# Editing a minibinder against a Polaromonas transcriptional regulator

The target is a winged helix-turn-helix transcriptional regulator from Polaromonas sp.

Target sequence: MKESVHIPHVEKVNTRYLETLVGYNARRTALVIIDEFMQRMAVYGLRTVDFSVLSLITHNPGITSKQLCNALGIQAPNMVSMINTLVKRKLITRHPHPTDGRAMGLHLTSTGADMMHQAEKTAAELEIDKTSKLSKEERKTLLQLLKKIYK

Starting binder: GEGMTIEEVLDRIYALDYRWNEAFKRPGMTEDSPEVQAIDAELERLYDLNDALVNTPEEVAKAEARGEDEPF

Backbone model:
């Protein structure tokens, strides 16, 4: 070809093929949602993993650090350190378990419960905001389809 | 305390957690009981020691490397 010019760079990147892949779209969606989640949880002074620990304690009063390690895939020394930080912030307390041979159960303080009431509400609102282009039915279907892939 | 490994600190914490739990099985024991307060004081020292051990630059780098494979 006489003057086929080889362009040294691409002016507009075409992502149409990648957009046909479920994994690509799922990752792009996750990055958008998680970035917003991190920003909103920072208002409470919580990293995403701190929110996860506190949410598990909220919904499983008396949960042990071993159960948290197993549920979240975190090594024991790091979980102990995270729990100690949350105790020093007066968000959780340790209590004896009266009927279980386990060591100590974790419970929210009243301050921790108030914070988590607001933080979980913020998380729910964030989900609605970031999926606002979806109907309730579409959001429910999307969740069902995603779980069908990874569960 | 001095020169303990992370594993040794955790083992001691777990032993004191057990003693703490067992103390509350006895009638009349409360958080204000001298035995419970002594256990709590030692646990606090061990928790702080564990914090210091896991938050060295080396240990933080190990934890980050373990969590850097995928994200979600």
């Amino acid at each position: 070809m006489k003057e086929s010019v080889h362009i040294p760079h691409v002016e507009k990147v075409n992502t149409r093929y990648l957009e046909t892949l479920v994994g690509y779209n799922a990752r792009r969606t996750a990055l958008v949602i998680i970035d917003e989640f991190m920003q909103r949880m920072a208002v409470y002074g919580l990293r995403t993993v701190d929110f996860s620990v506190l949410s598990l304690i909220t919904h499983n009063p008396g949960i042990t650090s071993k159960q948290l390690c197993n549920a979240l895939g975190i090594q024991a020394p790091n979980m102990v350190s995270m729990i100690n930080t949350l105790v020093k912030r007066k968000l959780i307390t340790r209590h004896p378990h009266p009927t279980d041979g386990r060591a100590m159960g974790l419970h929210l303080t009243s301050t921790g419960a108030d914070m988590m009431h607001q933080a979980e509400k913020t998380a729910a609102e964030l989900e609605i905001d970031k999926t606002s282009k979806l109907s309730k039915e579409e959001r429910k279907t999307l969740l069902q389809l995603l779980k069908k892939i990874y569960k | 305390g001095e020169g303990m490994t992370i594993e040794e600190v955790l083992d001691r914490i777990y032993a004191l957690d057990y003693r703490w739990n067992e103390a509350f099985k006895r009638p009349g024991m409360t958080e204000d009981s001298p035995e419970v307060q002594a256990i709590d004081a030692e646990l606090e020292r061990l928790y702080d020691l564990n914090d210091a051990l896991v938050n060295t630059p080396e240990e933080v780098a190990k934890a980050e490397a373990r969590g850097e494979d995928e994200p979600f």

All structures and binding changes described here are computed predictions, not experimental observations.

## 1. Binder position 54

Is binding to the target preserved in the valine 54 to glutamate mutant?

Prediction: No, it falls sharply relative to the template, the best design so far. Val54, in helix 2, rests against the target's Pro77. The mutant has no reliable binding pose, perhaps because a long, charged side chain suits that nonpolar ring poorly.

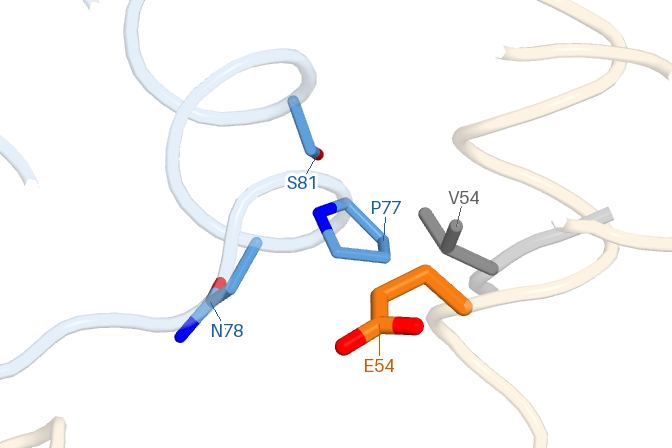
Valine 54 to glutamate near target Pro77, Asn78 and Ser81, with the old side chain gray, the new one orange and target residues blue. Here and below, any dashes link polar atoms that lie close in one sampled model; the text counts only contacts that most of the models share.

## 2. Binder position 47

Is the tyrosine 47 to isoleucine mutant predicted to bind more strongly?

Prediction: No, more weakly. Tyr47, in helix 2, lies against the target's Val80, Asn84 and Arg94 and hydrogen-bonds to that arginine. Isoleucine has neither ring nor hydroxyl, which may explain why the pose becomes uncertain.

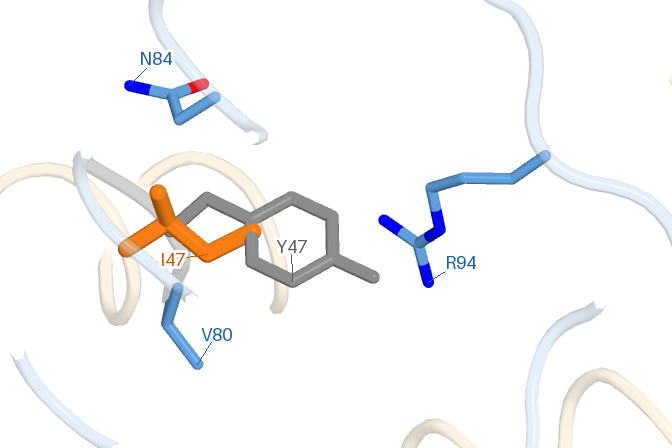
Tyrosine 47 to isoleucine, with target Val80, Asn84 and Arg94.

## 3. Binder position 54

Is binding preserved, improved, or reduced by changing valine 54 to glutamine?

Prediction: Greatly reduced. Glutamine is neutral, yet it too yields no dependable pose. Charge alone therefore seems not to be the problem beside the target's Pro77.

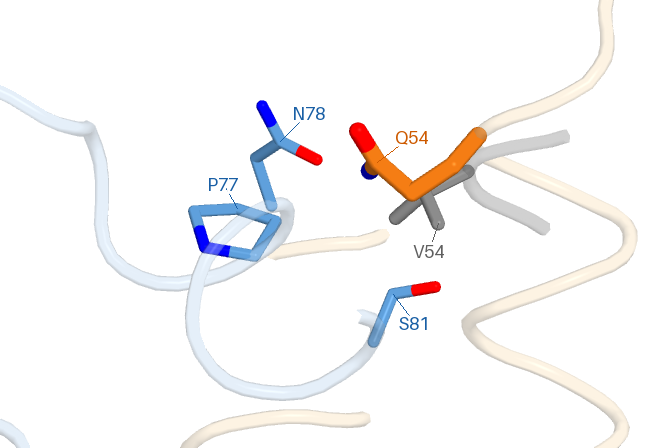
Valine 54 to glutamine, with target Pro77, Asn78 and Ser81.

## 4. Binder position 54

Does the valine 54 to leucine mutant preserve binding?

Prediction: No, it drops steeply. Even a hydrophobic replacement leaves the pose unresolved. All three substitutes are longer than valine, suggesting that the space by the target's Pro77 needs a compact side chain.

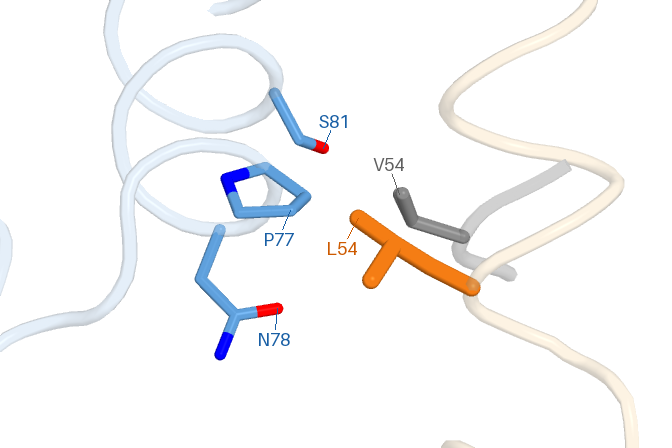
Valine 54 to leucine, with target Pro77, Asn78 and Ser81.

## 5. Binder position 51

Does changing aspartate 51 to glutamate strengthen binding?

Prediction: No, it appears far weaker. Asp51, in helix 2, hydrogen-bonds to the target's Ser81 and Asn84. Glutamate keeps the charge but gives no trustworthy pose; its extra carbon may push the carboxylate past those partners.

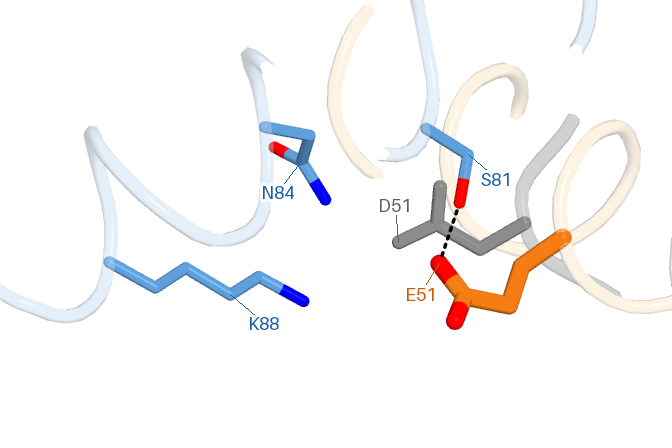
Aspartate 51 to glutamate, with target Ser81, Asn84 and Lys88.

## 6. Binder position 10

Is binding preserved, improved, or reduced by changing leucine 10 to alanine?

Prediction: Reduced. Leu10, in helix 1, covers the target's Pro77 and Val80, while alanine makes no lasting contact. The binder's Asn50 now touches Val80, but apparently cannot make up for the lost hydrophobic packing.

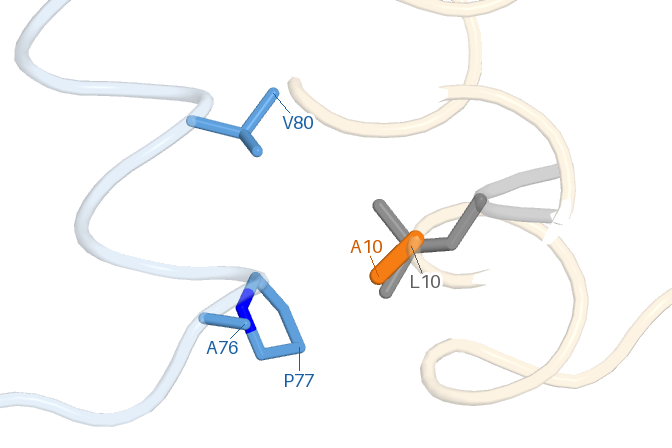
Leucine 10 to alanine, with target Ala76, Pro77 and Val80.

## 7. Binder position 47

Is binding preserved in the tyrosine 47 to tryptophan mutant?

Prediction: No, it is much reduced, and the binder cannot be placed reliably. Tryptophan is aromatic but bulkier, and probably cannot reproduce tyrosine's fit and hydrogen bond at the target's Arg94.

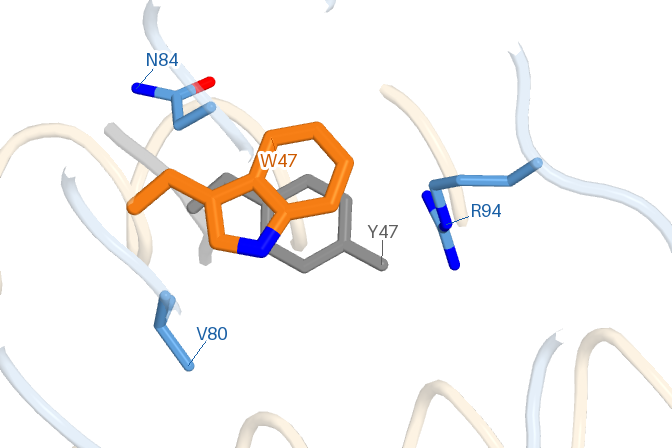
Tyrosine 47 to tryptophan, with target Val80, Asn84 and Arg94.

## 8. Binder position 72

Is the phenylalanine 72 to glutamate mutant expected to bind more strongly?

Prediction: No, far more weakly, with no clear pose. Phe72 ends the binder's tail loop and has no consistent contact with the target in the template, so the contacts do not explain this loss.

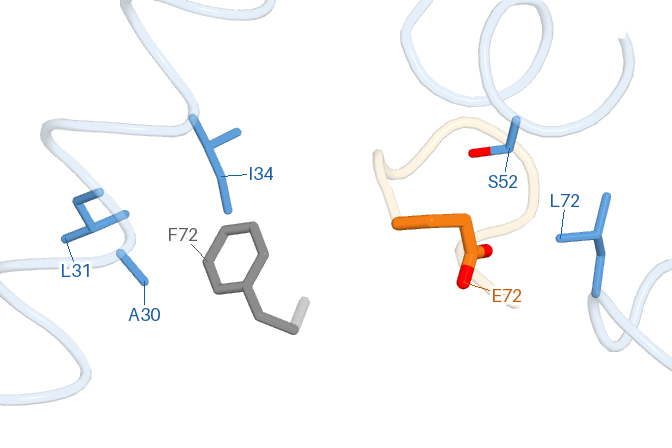
Phenylalanine 72 to glutamate, laid onto the template's pose, with target Ala30, Leu31, Ile34, Ser52 and Leu72.

## 9. Binder position 47

Is binding preserved, improved, or reduced by changing tyrosine 47 to phenylalanine?

Prediction: Reduced, and the pose is again doubtful. This edit removes only the hydroxyl, which suggests that the hydrogen bond to the target's Arg94 matters. None of the three replacements carries that group.

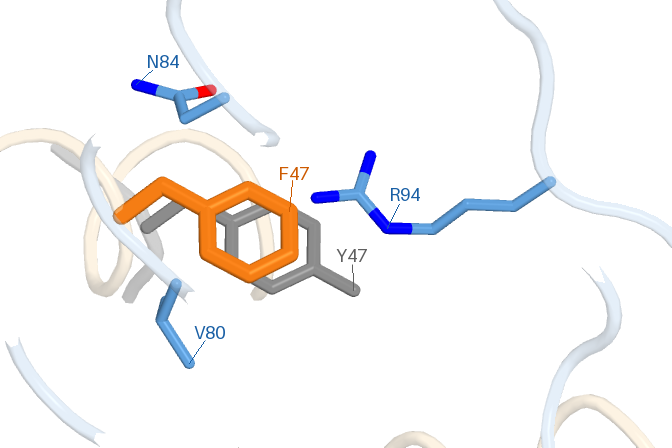
Tyrosine 47 to phenylalanine, with target Val80, Asn84 and Arg94.

## 10. Binder position 71

Is binding preserved in the proline 71 to alanine mutant?

Prediction: Preserved and improved, so this becomes the template. Pro71, in the tail, has no stable contact. Ala71 nestles against the target's Val49 and Ile74, and its backbone hydrogen-bonds to the target's Ser52. The binder's Phe72 also reaches target Thr48. Removing proline's ring frees the backbone, plausibly letting the tail settle.

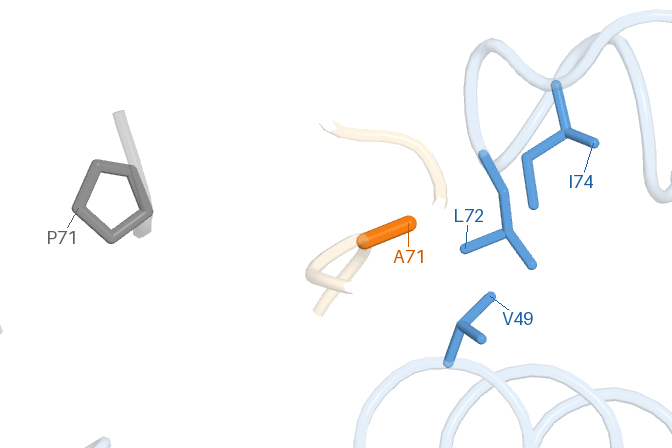
Proline 71 to alanine, the old binder laid onto the new pose, with target Val49, Leu72 and Ile74.

## 11. Binder position 68

Does changing glutamate 68 to threonine strengthen binding?

Prediction: No, it appears much weaker. Glu68, in the tail, lies along the target's Ile74 and Gln75, hydrogen-bonding to the Gln75 backbone and to Asn78. Threonine is probably too short to bridge them, and no convincing pose emerges.

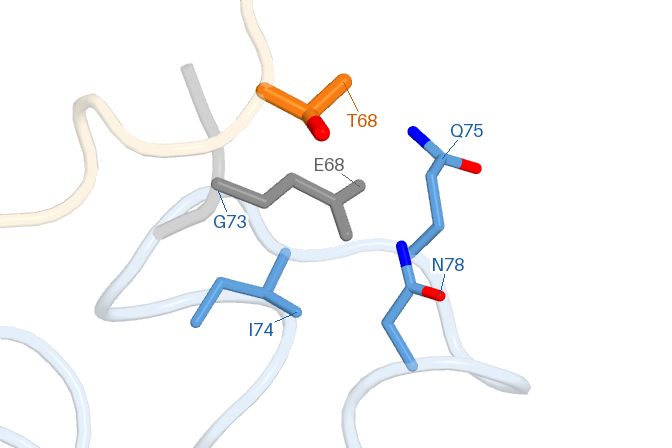
Glutamate 68 to threonine, with target Gly73, Ile74, Gln75 and Asn78.

## 12. Binder position 13

Is binding preserved, improved, or reduced by changing isoleucine 13 to glycine?

Prediction: Sharply reduced, with the pose uncertain. Ile13 only grazes the target's Val80, so lost contact seems an insufficient explanation. Glycine favors helices poorly and may destabilize the binder's helix 1.

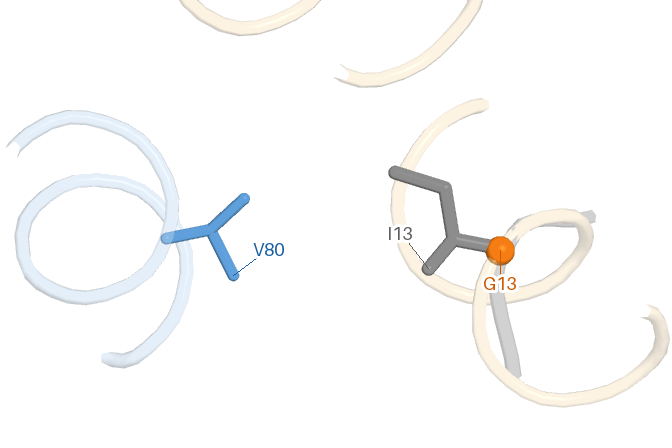
Isoleucine 13 to glycine, with target Val80.

## 13. Binder position 66

Does the arginine 66 to tryptophan mutant preserve binding?

Prediction: No, it falls substantially. Arg66, in helix 3, leans on the target's Gln75, whereas tryptophan finds no steady partner. A flexible, polar side chain may suit this spot better than a rigid ring.

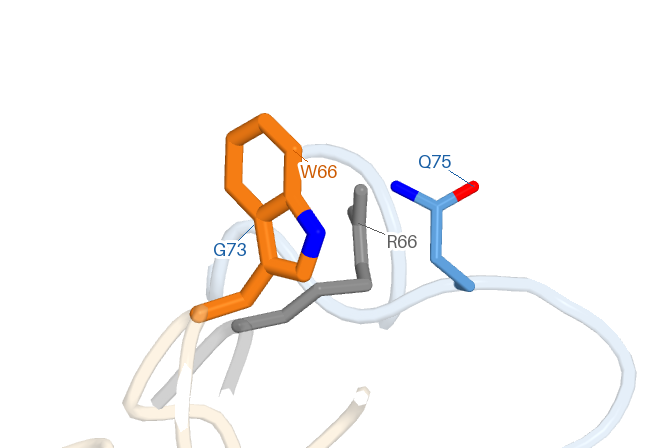
Arginine 66 to tryptophan, with target Gly73 and Gln75.

## 14. Binder position 69

Is the aspartate 69 to tyrosine mutant predicted to bind more strongly?

Prediction: Yes, much more strongly, and it becomes the template. Asp69, in the tail, merely brushes the target's Thr48 and Val49. Tyr69 packs against the target's Arg47, Asn78 and Met82 and forms a backbone-to-backbone hydrogen bond with Val49. The ring likely covers surface that aspartate cannot, anchoring the tail.

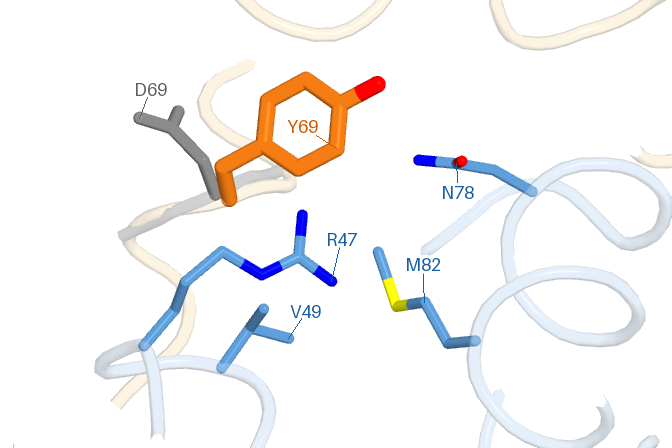
Aspartate 69 to tyrosine, with target Arg47, Val49, Asn78 and Met82.

## 15. Binder position 69

Is binding preserved, improved, or reduced by changing tyrosine 69 to tryptophan?

Prediction: Reduced. Trp69 still meets the target's Arg47, Asn78 and Met82 but lacks the backbone bond to Val49. The binder's Asn55 also loses its hydrogen bond to target Ser81, and the binder's Ala71 leaves target Ile74. The larger ring seems to shift its neighbors.

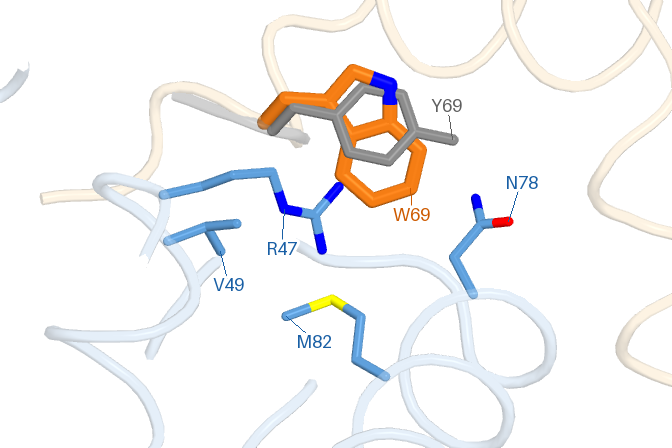
Tyrosine 69 to tryptophan, with target Arg47, Val49, Asn78 and Met82.

## 16. Binder position 17

Is binding preserved in the aspartate 17 to asparagine mutant?

Prediction: Preserved and improved, making this the template. Asp17, in helix 1, touches the target's Met104. Asn17 keeps that contact, adds packing on target Arg102 and hydrogen-bonds to its backbone, probably because an amide can donate to a carbonyl where a carboxylate cannot. The binder's Tyr18 trades packing on Arg102 for a backbone bond with target Gly101, while the binder's Asn21 slips off target Pro96.

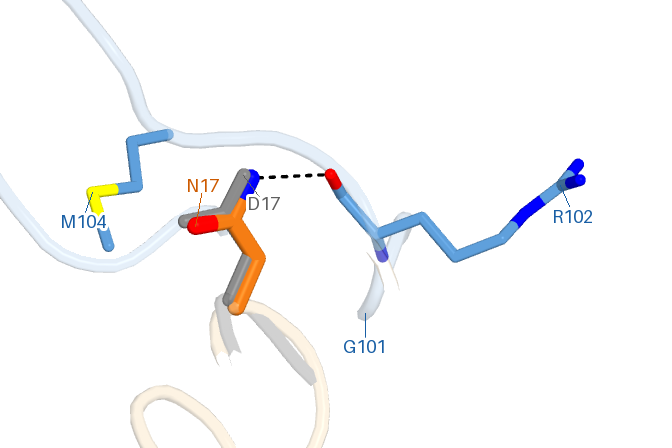
Aspartate 17 to asparagine, with target Gly101, Arg102 and Met104.

## 17. Binder position 20

Does changing tryptophan 20 to leucine strengthen binding?

Prediction: No, it appears comparable, and the template stays. Trp20, in helix 1, spans the target's His95, Pro96 and Met104. Leucine keeps only Met104, but the binder's Asn21 regains Pro96, perhaps compensating.

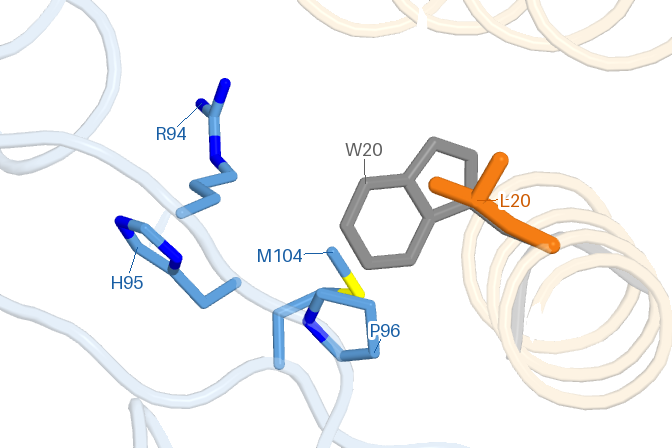
Tryptophan 20 to leucine, with target Arg94, His95, Pro96 and Met104.

## What the predictions favor

The best design combines proline 71 to alanine, aspartate 69 to tyrosine and aspartate 17 to asparagine. It has a confidently modelled interface and is predicted to bind far better than the starting binder.

Final binder: GEGMTIEEVLDRIYALNYRWNEAFKRPGMTEDSPEVQAIDAELERLYDLNDALVNTPEEVAKAEARGEYEAF

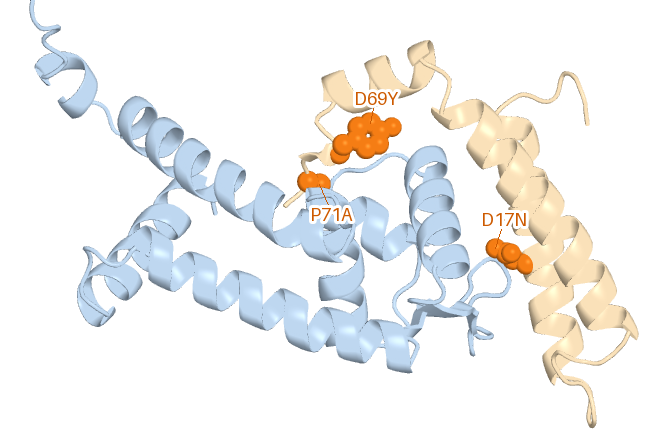
The final complex, with the target pale blue, the binder pale orange and side chains that differ from the start as orange spheres.

Along the target helix from Pro77 to Asn84, the predictions favor closely fitted binder side chains: hydrophobic Leu10, compact Val54, short, hydrogen-bonding Asp51, and Tyr47 with its hydroxyl reaching target Arg94. At the target's loop around Arg102, they favor an amide at binder position 17, while position 20 accepts either tryptophan or leucine.

In and just before the binder's tail, they favor flexible Arg66, long, acidic Glu68, tyrosine at 69, alanine rather than proline at 71, and aromatic Phe72, which in the final design lies against the target's Phe37, Thr48 and Phe51.

They argue against lengthening binder residues 51 or 54, trimming 10, 13 or 68, replacing Tyr47, placing tryptophan at 66 or 69, or putting glutamate at 72.